# Refining a nanobody against an MPN domain protein

The starting design was a 113-residue nanobody (VHH), modelled against a helix and a neighboring loop of an MPN domain-containing protein from Sphingomonadales.

Target sequence: MTTVLDKARQEPLDPQQARVSAMIAYLRRTVLAAPQGCERFHAIFVDDRRAFLADATLGEGGSAALSVRMRHLFAKALSVGANGLIIAHNHPSGDCRPSAKDIVSTRRLKEIAVALDIELIDHLIITESAVYSMRAGGNL

Starting nanobody: DVQLVESGGGLVQPGGSLRLSCAASESISKYGLMAWYRQGPGEQRELVAVIFRNGFPYYADSVKGRFTISRDNAKNMVYLLMSNLRPEDTAVYYCNRNFSDPWGQGTQVTVSS

This is the structural model for those sequences.
């Protein structure tokens, strides 16, 4: 599996790959800046060419208000005319493997996105040492 | 609708420095990112650096440690401070929001001994 985090590469990135790498680095910095012990969910909204339109923090701390987060997420997506979403959150534990709840939530996000003609491009789980991709892991 | 005008290029010796400026015709505070690109002779434009609204920078590997991108939202300016320049940095440098049309005329940087 080839990822944008492959540190062994010496070839120059083409402009599109470099833009995706910049957006992933931005997501990583943003979610890892969460207060200690907290999960932060953050989204990047893109157009049909994967150009950056906007971003938003979806929530911090516990996950009790999932439906509120999804309403806010998709309200923002529609307001900026997004065609795609890239979502990330951190695991304070340092383990980037998805929980069962993460997998279920990702599938539900995909279902809602499809209903609105919006692509869930990926959902990343980020720790200081690693990144897990739901798409690469087969959960999308 | 935003117009971006690049300036600050010139001829410089290897090891030298230049500061490029990008002036925007309207507020850039609403844009989540601004970027510098460059295009050498016969080459495609390549991403050089990105600056997000909150000040987070990202650099291509070829310039990391030598270039510094910054933005001044109050002045609608984006800057690229280039240090320790090498002949391979010779290119036309462009400021742009999303690697999309329209592009400005750019500013020529030539690094030659």
């Amino acid at each position: 599996m080839t990822t944008v985090l492959d540190k062994a590469r010496q070839e120059p990135l083409d402009p599109q790959q470099a833009r995706v790498s910049a957006m992933i680095a931005y997501l990583r910095r943003t979610v890892l800046a969460a207060p200690q012990g907290c999960e932060r969910f953050h989204a990047i909204f893109v157009d049909d060419r994967r150009a950056f339109l906007a971003d938003a923090t979806l929530g911090e701390g516990g996950s009790a208000a999932l439906s509120v987060r999804m309403r806010h997420l998709f309200a923002k997506a529609l307001s900026v005319g997004a065609n795609g979403l890239i979502i990330a959150h951190n695991h304070p534990s340092g383990d980037c493997r998805p929980s069962a709840k993460d997998i279920v939530s990702t599938r539900r996000l995909k279902e809602i996105a499809v209903a609105l003609d919006i692509e869930l491009i990926d959902h990343l789980i980020i720790t200081e040492s690693a990144v897990y991709s739901m798409r690469a892991g087969g959960n999308l | 609708d935003v117009q971006l005008v690049e300036s600050g290029g010139g001829l410089v010796q290897p090891g030298g420095s230049l500061r490029l400026s990008c002036a925007a015709s309207e507020s850039i505070s609403k844009y989540g990112l601004m970027a510098w690109y460059r295009q050498g002779p016969g080459e495609q434009r390549e991403l050089v650096a990105v600056i997000f609204r909150n000040g987070f920078p990202y650099y291509a590997d070829s310039v990391k440690g030598r270039f510094t991108i910054s933005r001044d939202n109050a002045k609608n300016m984006v800057y690229l401070l280039m240090s320790n320049l090498r002949p391979e940095d010779t290119a036309v440098y462009y400021c742009n929001r999303n690697f999309s049309d329209p592009w400005g005329q750019g500013t020529q940087v030539t690094v030659s001994s």

Numbering is sequential along each chain and follows no antibody scheme. The binder's CDR2 residues V50, F52, F56 and Y58 covered the target helix between S21 and R29, with framework L47 against target A18. Binder L33 and F52 both met the target's own F52, in the loop. In CDR3, N98 made a backbone hydrogen bond to target R19, and F99 rested on target P15.

All structures and binding outcomes here were predicted by computation, and none was measured.

## Round 1: G32D/L33Y/N54S

Binder L33 lay against target F52, which G32 grazed, while binder N54 brushed target Y26. The variant underperformed in silico and was dropped. It could not be placed reliably on the target, so no contacts explained the loss.

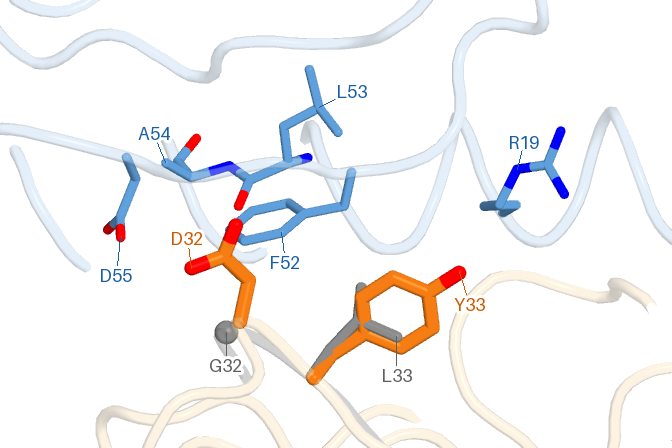
L33Y and G32D overlaid on the earlier pose near target R19, F52 and D55, with old side chains gray, new ones orange and target residues blue. Here and below, any dashes link polar atoms that lie close in one sampled model; a bond that most other predictions lack is treated as absent in the text.

## Round 2: L33M

This substitution changed only the CDR1 leucine touching target F52. The predicted effect was strongly positive, and the variant became the working design. M33 reached target R19 as well as F52, although binder N98 lost its hydrogen bond to R19. Methionine's longer, flexible side chain may have helped span helix and loop in this pose.

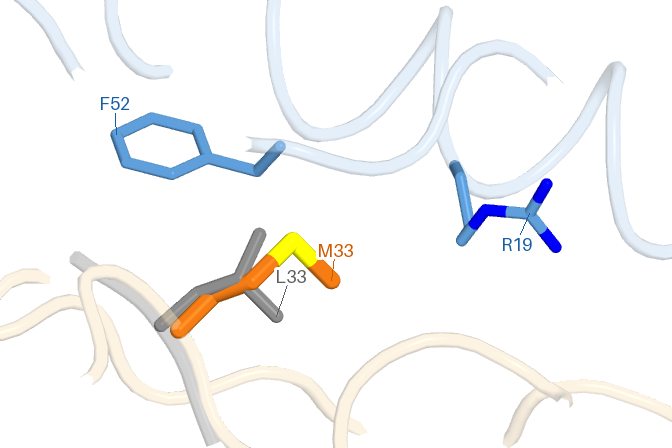
L33M beside target R19 and F52.

## Round 3: S100R

Binder S100, in CDR3, had no consistent partner on the target. Arginine was strongly disfavored by the calculation, so serine stayed. R100 formed salt bridges with target D47 and D48 and leaned on R49. These attractive-looking contacts did not explain the result.

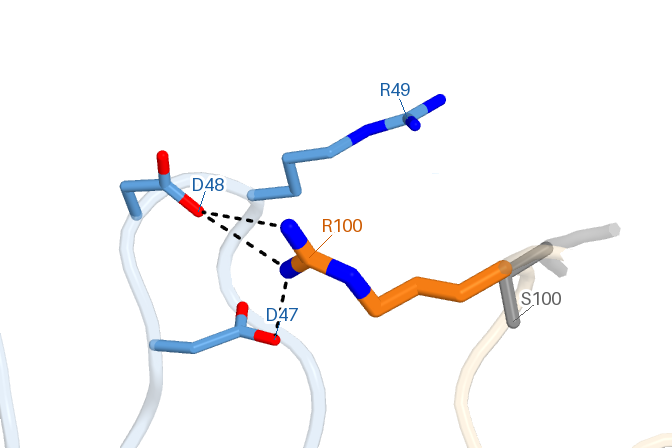
S100R with target D47, D48 and R49.

## Round 4: M33L/S100G

Binder M33 touched target R19 and F52, while S100 still lacked a partner. The pair outperformed the working design in silico and was carried forward.

L33 kept only target F52, and the nanobody shifted. Binder N98 formed a backbone-to-backbone hydrogen bond with target F52, while binder Y37 and the F99 backbone bonded to target R19. CDR2 gave up some packing on target A22, M23 and Y26. With leucine restored, S100G alone accounted for the gain over the start, perhaps because glycine let CDR3 settle differently.

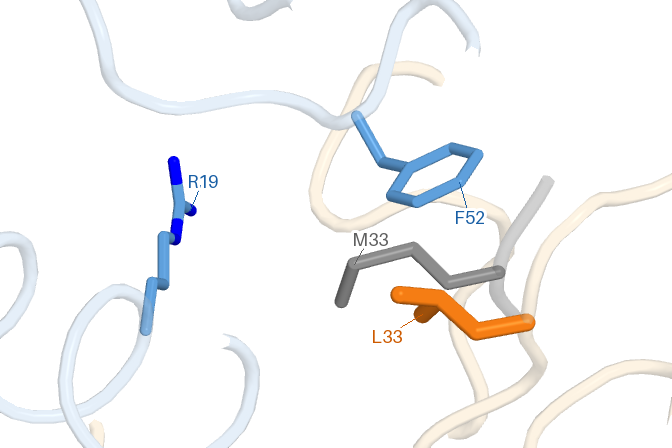
M33L next to target R19 and F52.

## Round 5: F99D/D101Y

Besides its backbone bond, binder F99 now lay against target R19 and M23, and binder D101 skimmed target R49. The substitutions were predicted to destabilize the complex severely and were discarded. No dependable pose emerged. Placing a charge where a ring had covered methionine was a plausible cost, though neither change was tested alone.

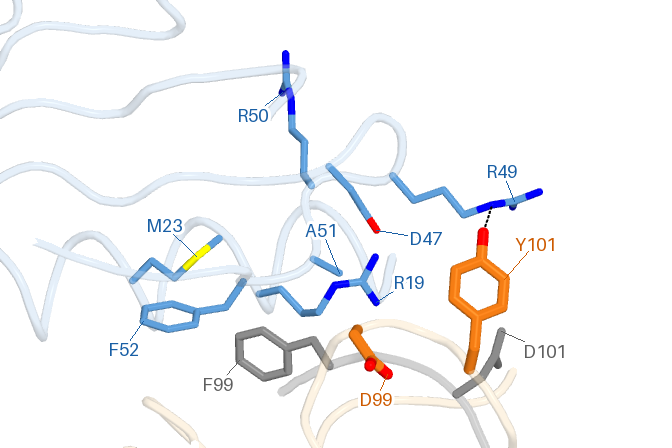
F99D and D101Y among target R19, M23, R49 and F52.

## Round 6: N98D

Binder N98 was paired with target F52 through their backbones. The predicted effect of aspartate was strongly negative, and asparagine remained. The pose moved, leaving D98 against target A51. Binder F99 lost its bond to target R19 and its contact with M23, meeting P15 instead. In this sequence context, the added charge may have unsettled CDR3.

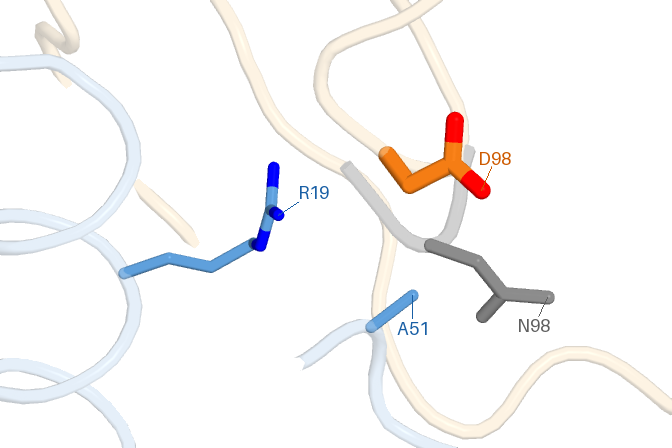
N98D near target R19 and A51, with the old binder overlaid on the new pose.

## Round 7: G32V/F56Y/D101M

Binder F56 sat against target A25, Y26 and R29, while G32 and D101 lightly touched target F52 and R49, respectively. The combination underperformed by a wide margin in silico and was not kept. Its placement was uncertain, and no single substitution could be blamed.

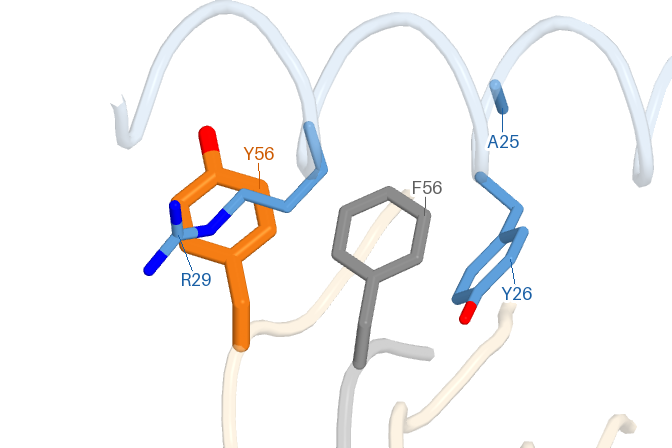
F56Y with target A25, Y26 and R29.

## Round 8: L33V/N54F/F99L

Binder L33 contacted target F52, N54 grazed target Y26, and F99 engaged target R19 and M23. The calculation strongly disfavored this set, leaving the working design unchanged. V33 and L99 retained their predecessors' partners, while F54 found no steady one. Smaller side chains may have filled the same spaces less fully, but the contacts offered no clear explanation.

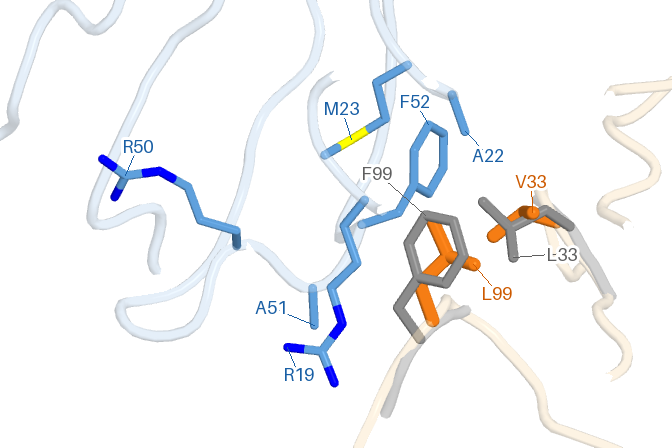
F99L and L33V near target R19, M23 and F52.

## Round 9: N98I

The binder asparagine whose backbone bonded to target F52 became isoleucine. This was predicted to destabilize the complex greatly and was rejected. No reliable binding arrangement was found. A nonpolar side chain branching close to the backbone may have hindered the CDR3 shape needed for that bond.

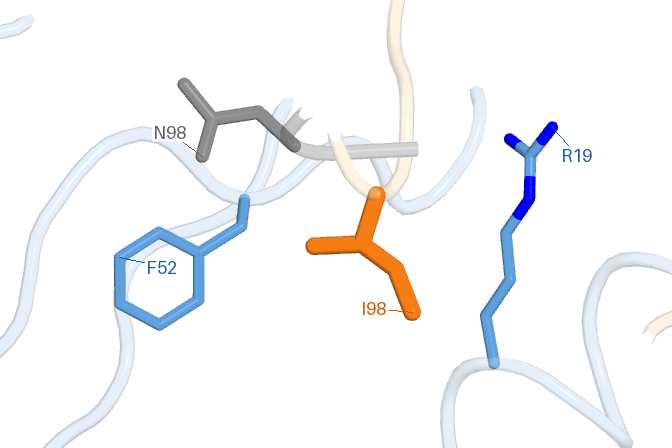
N98I overlaid on the earlier pose beside target R19 and F52.

## Round 10: F56I

The ring of binder F56 covered target A25, Y26 and R29. Isoleucine underperformed heavily in silico, so phenylalanine stayed. The variant had no well-defined pose. A broad, flat ring probably covered this stretch of helix in a way that a shorter, branched side chain could not.

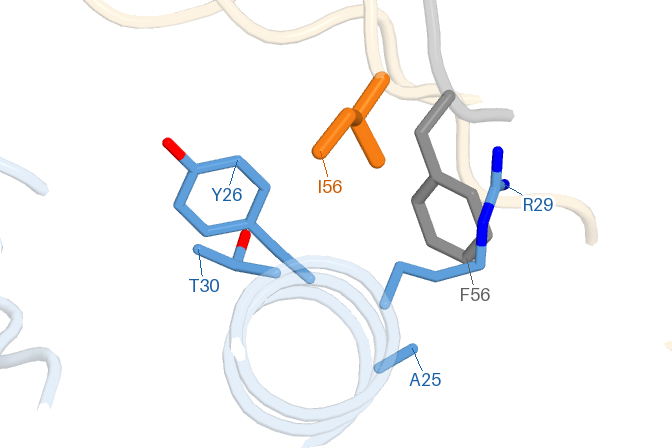
F56I with target A25, Y26, R29 and T30.

## Round 11: L33M/D101G

Binder L33 rested on target F52, and D101 made glancing contact with target R49. The predicted effect was sharply negative, and neither change was retained. M33 again reached target R19, but the backbone bonds from binder N98 and F99 disappeared, as did F99's contact with target M23. Methionine may have suited only the earlier pose, or G101 may have loosened CDR3.

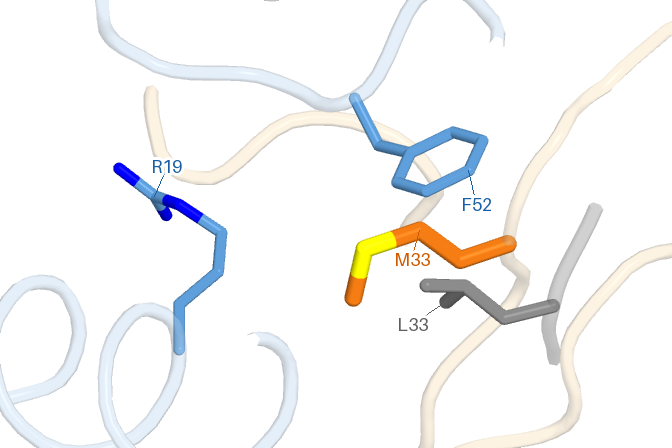
L33M with target R19 and F52.

## Round 12: F99W/G100M

Binder F99 lay on target R19 and M23, while G100 just reached target A51. Enlarging both was heavily disfavored by the calculation, and the variant was set aside. It lacked a trustworthy pose. Crowding between CDR3 and the target, perhaps from tryptophan, was one possible cause.

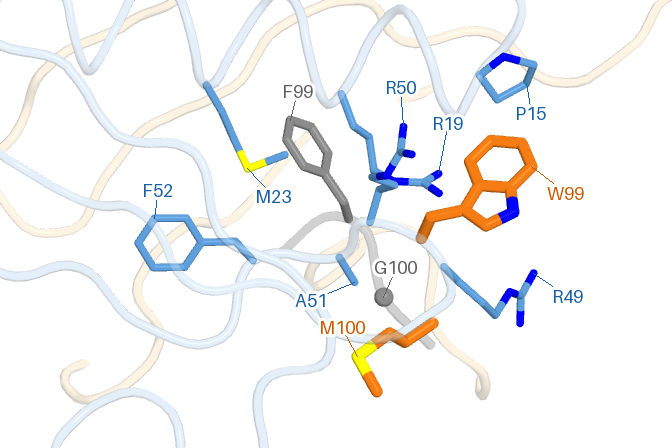
F99W and G100M near target R19, M23 and A51.

## Round 13: N54D/N98D/G100R

Binder N54 brushed target Y26, N98 bonded to the backbone of target F52, and G100 grazed target A51. The trio was predicted to stabilize the complex and became the working design.

D54 formed a salt bridge with target R29. D98 kept the backbone bond and also lay against target F52, while R100 hydrogen-bonded to that residue's backbone. Binder F99 added contact with target A51. D98 and R100 had each fared poorly in other backgrounds. Their opposite charges may have balanced here, or D54 may have anchored the pose, but no variant separated these possibilities.

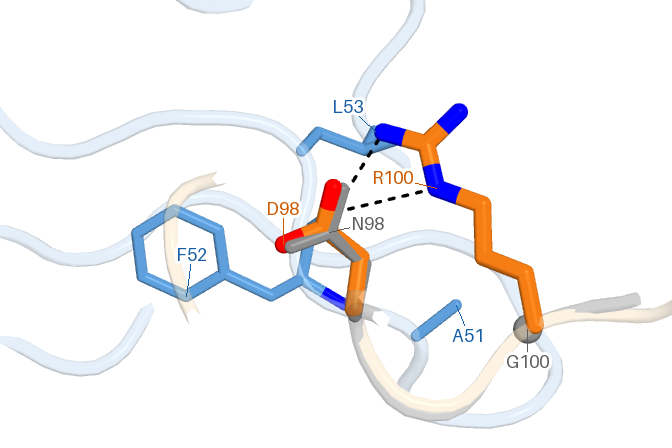
N98D and G100R beside target A51, F52 and L53.

## Round 14: G32A/R53K/R100L

Binder G32 and R53 lightly touched target F52 and D55, respectively, and R100 bonded to the target F52 backbone. The variant greatly underperformed in silico and was dropped.

In a shifted pose, A32 met target Y26 and F52, L100 met target R50, and K53 had no regular partner. New contacts, including a salt bridge from binder D1 to target R49, came as binder L33, Y37 and L47 lost their respective holds on target F52, R19 and A18. Losing arginine's hydrogen bond or adding bulk at position 32 could have driven the move.

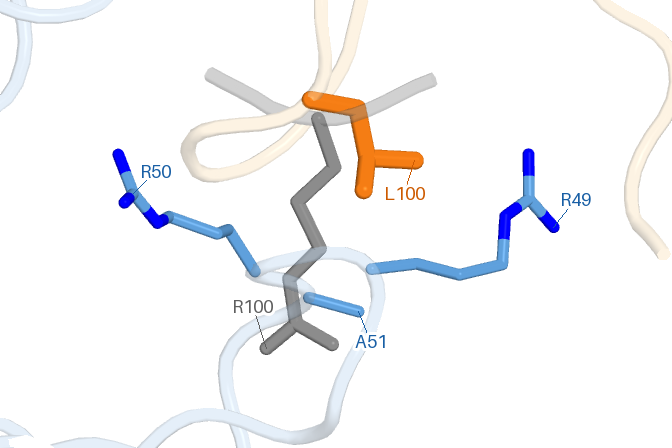
R100L near target R49, R50 and A51, with the old binder overlaid on the new pose.

## Round 15: G32V/Y58K

Binder G32 skimmed target F52, and Y58 covered target S21, A22 and A25. The calculation strongly disfavored the pair, so the working design stood. No convincing pose was obtained. Lysine may have been a poor replacement for a ring over these small residues, or valine may have crowded CDR1.

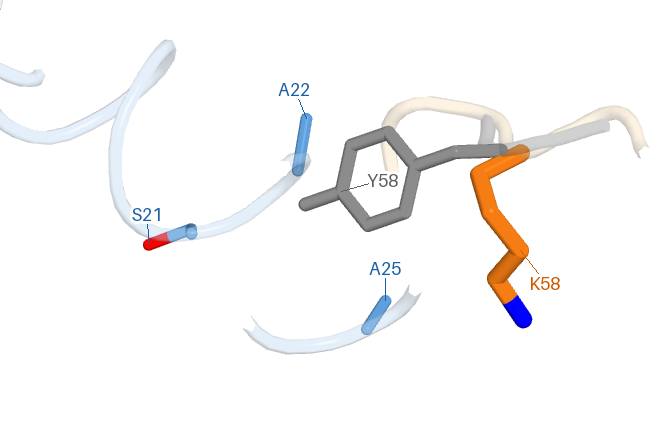
Y58K overlaid on the earlier pose beside target S21, A22 and A25.

## The final design and what the predictions favor

The best design came from round 13 and far outperformed the start in silico. Its net substitutions were N54D/N98D/S100R, and its interface was predicted with confidence.

Final nanobody: DVQLVESGGGLVQPGGSLRLSCAASESISKYGLMAWYRQGPGEQRELVAVIFRDGFPYYADSVKGRFTISRDNAKNMVYLLMSNLRPEDTAVYYCNRDFRDPWGQGTQVTVSS

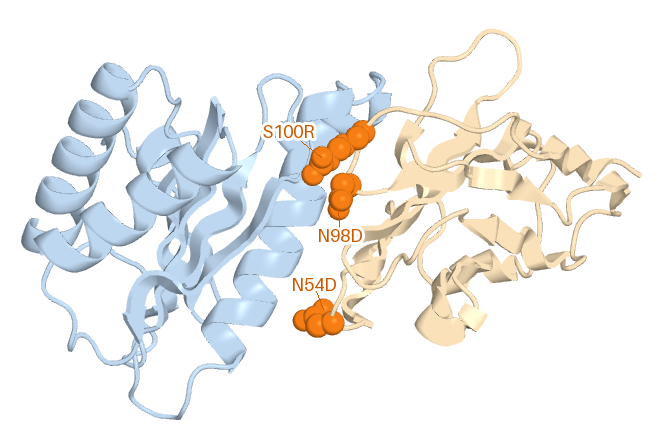
The final complex, with the target pale blue, the binder pale orange and side chains that differ from the start as orange spheres.

Along the target helix, the predictions favor aromatic side chains at binder positions 52, 56 and 58, with the most direct evidence for F56. In the best model, acidic D54 paired with target R29, while framework Y37 bonded to target R19 and L47 covered target A18.

At the target loop, they favor binder L33 against target F52 and a CDR3 that hydrogen-bonds to that residue's backbone. Binder D98 and R100 did so when introduced together with D54. Binder F99 supplied a ring across target R19, M23 and A51, and D101 a salt bridge to target R49.

The predictions argue against isoleucine at binder 56 or 98, and against assuming that a substitution behaves alike in every background. Every variant replacing binder G32, Y58, F99 or D101 was also disfavored, though always alongside other changes.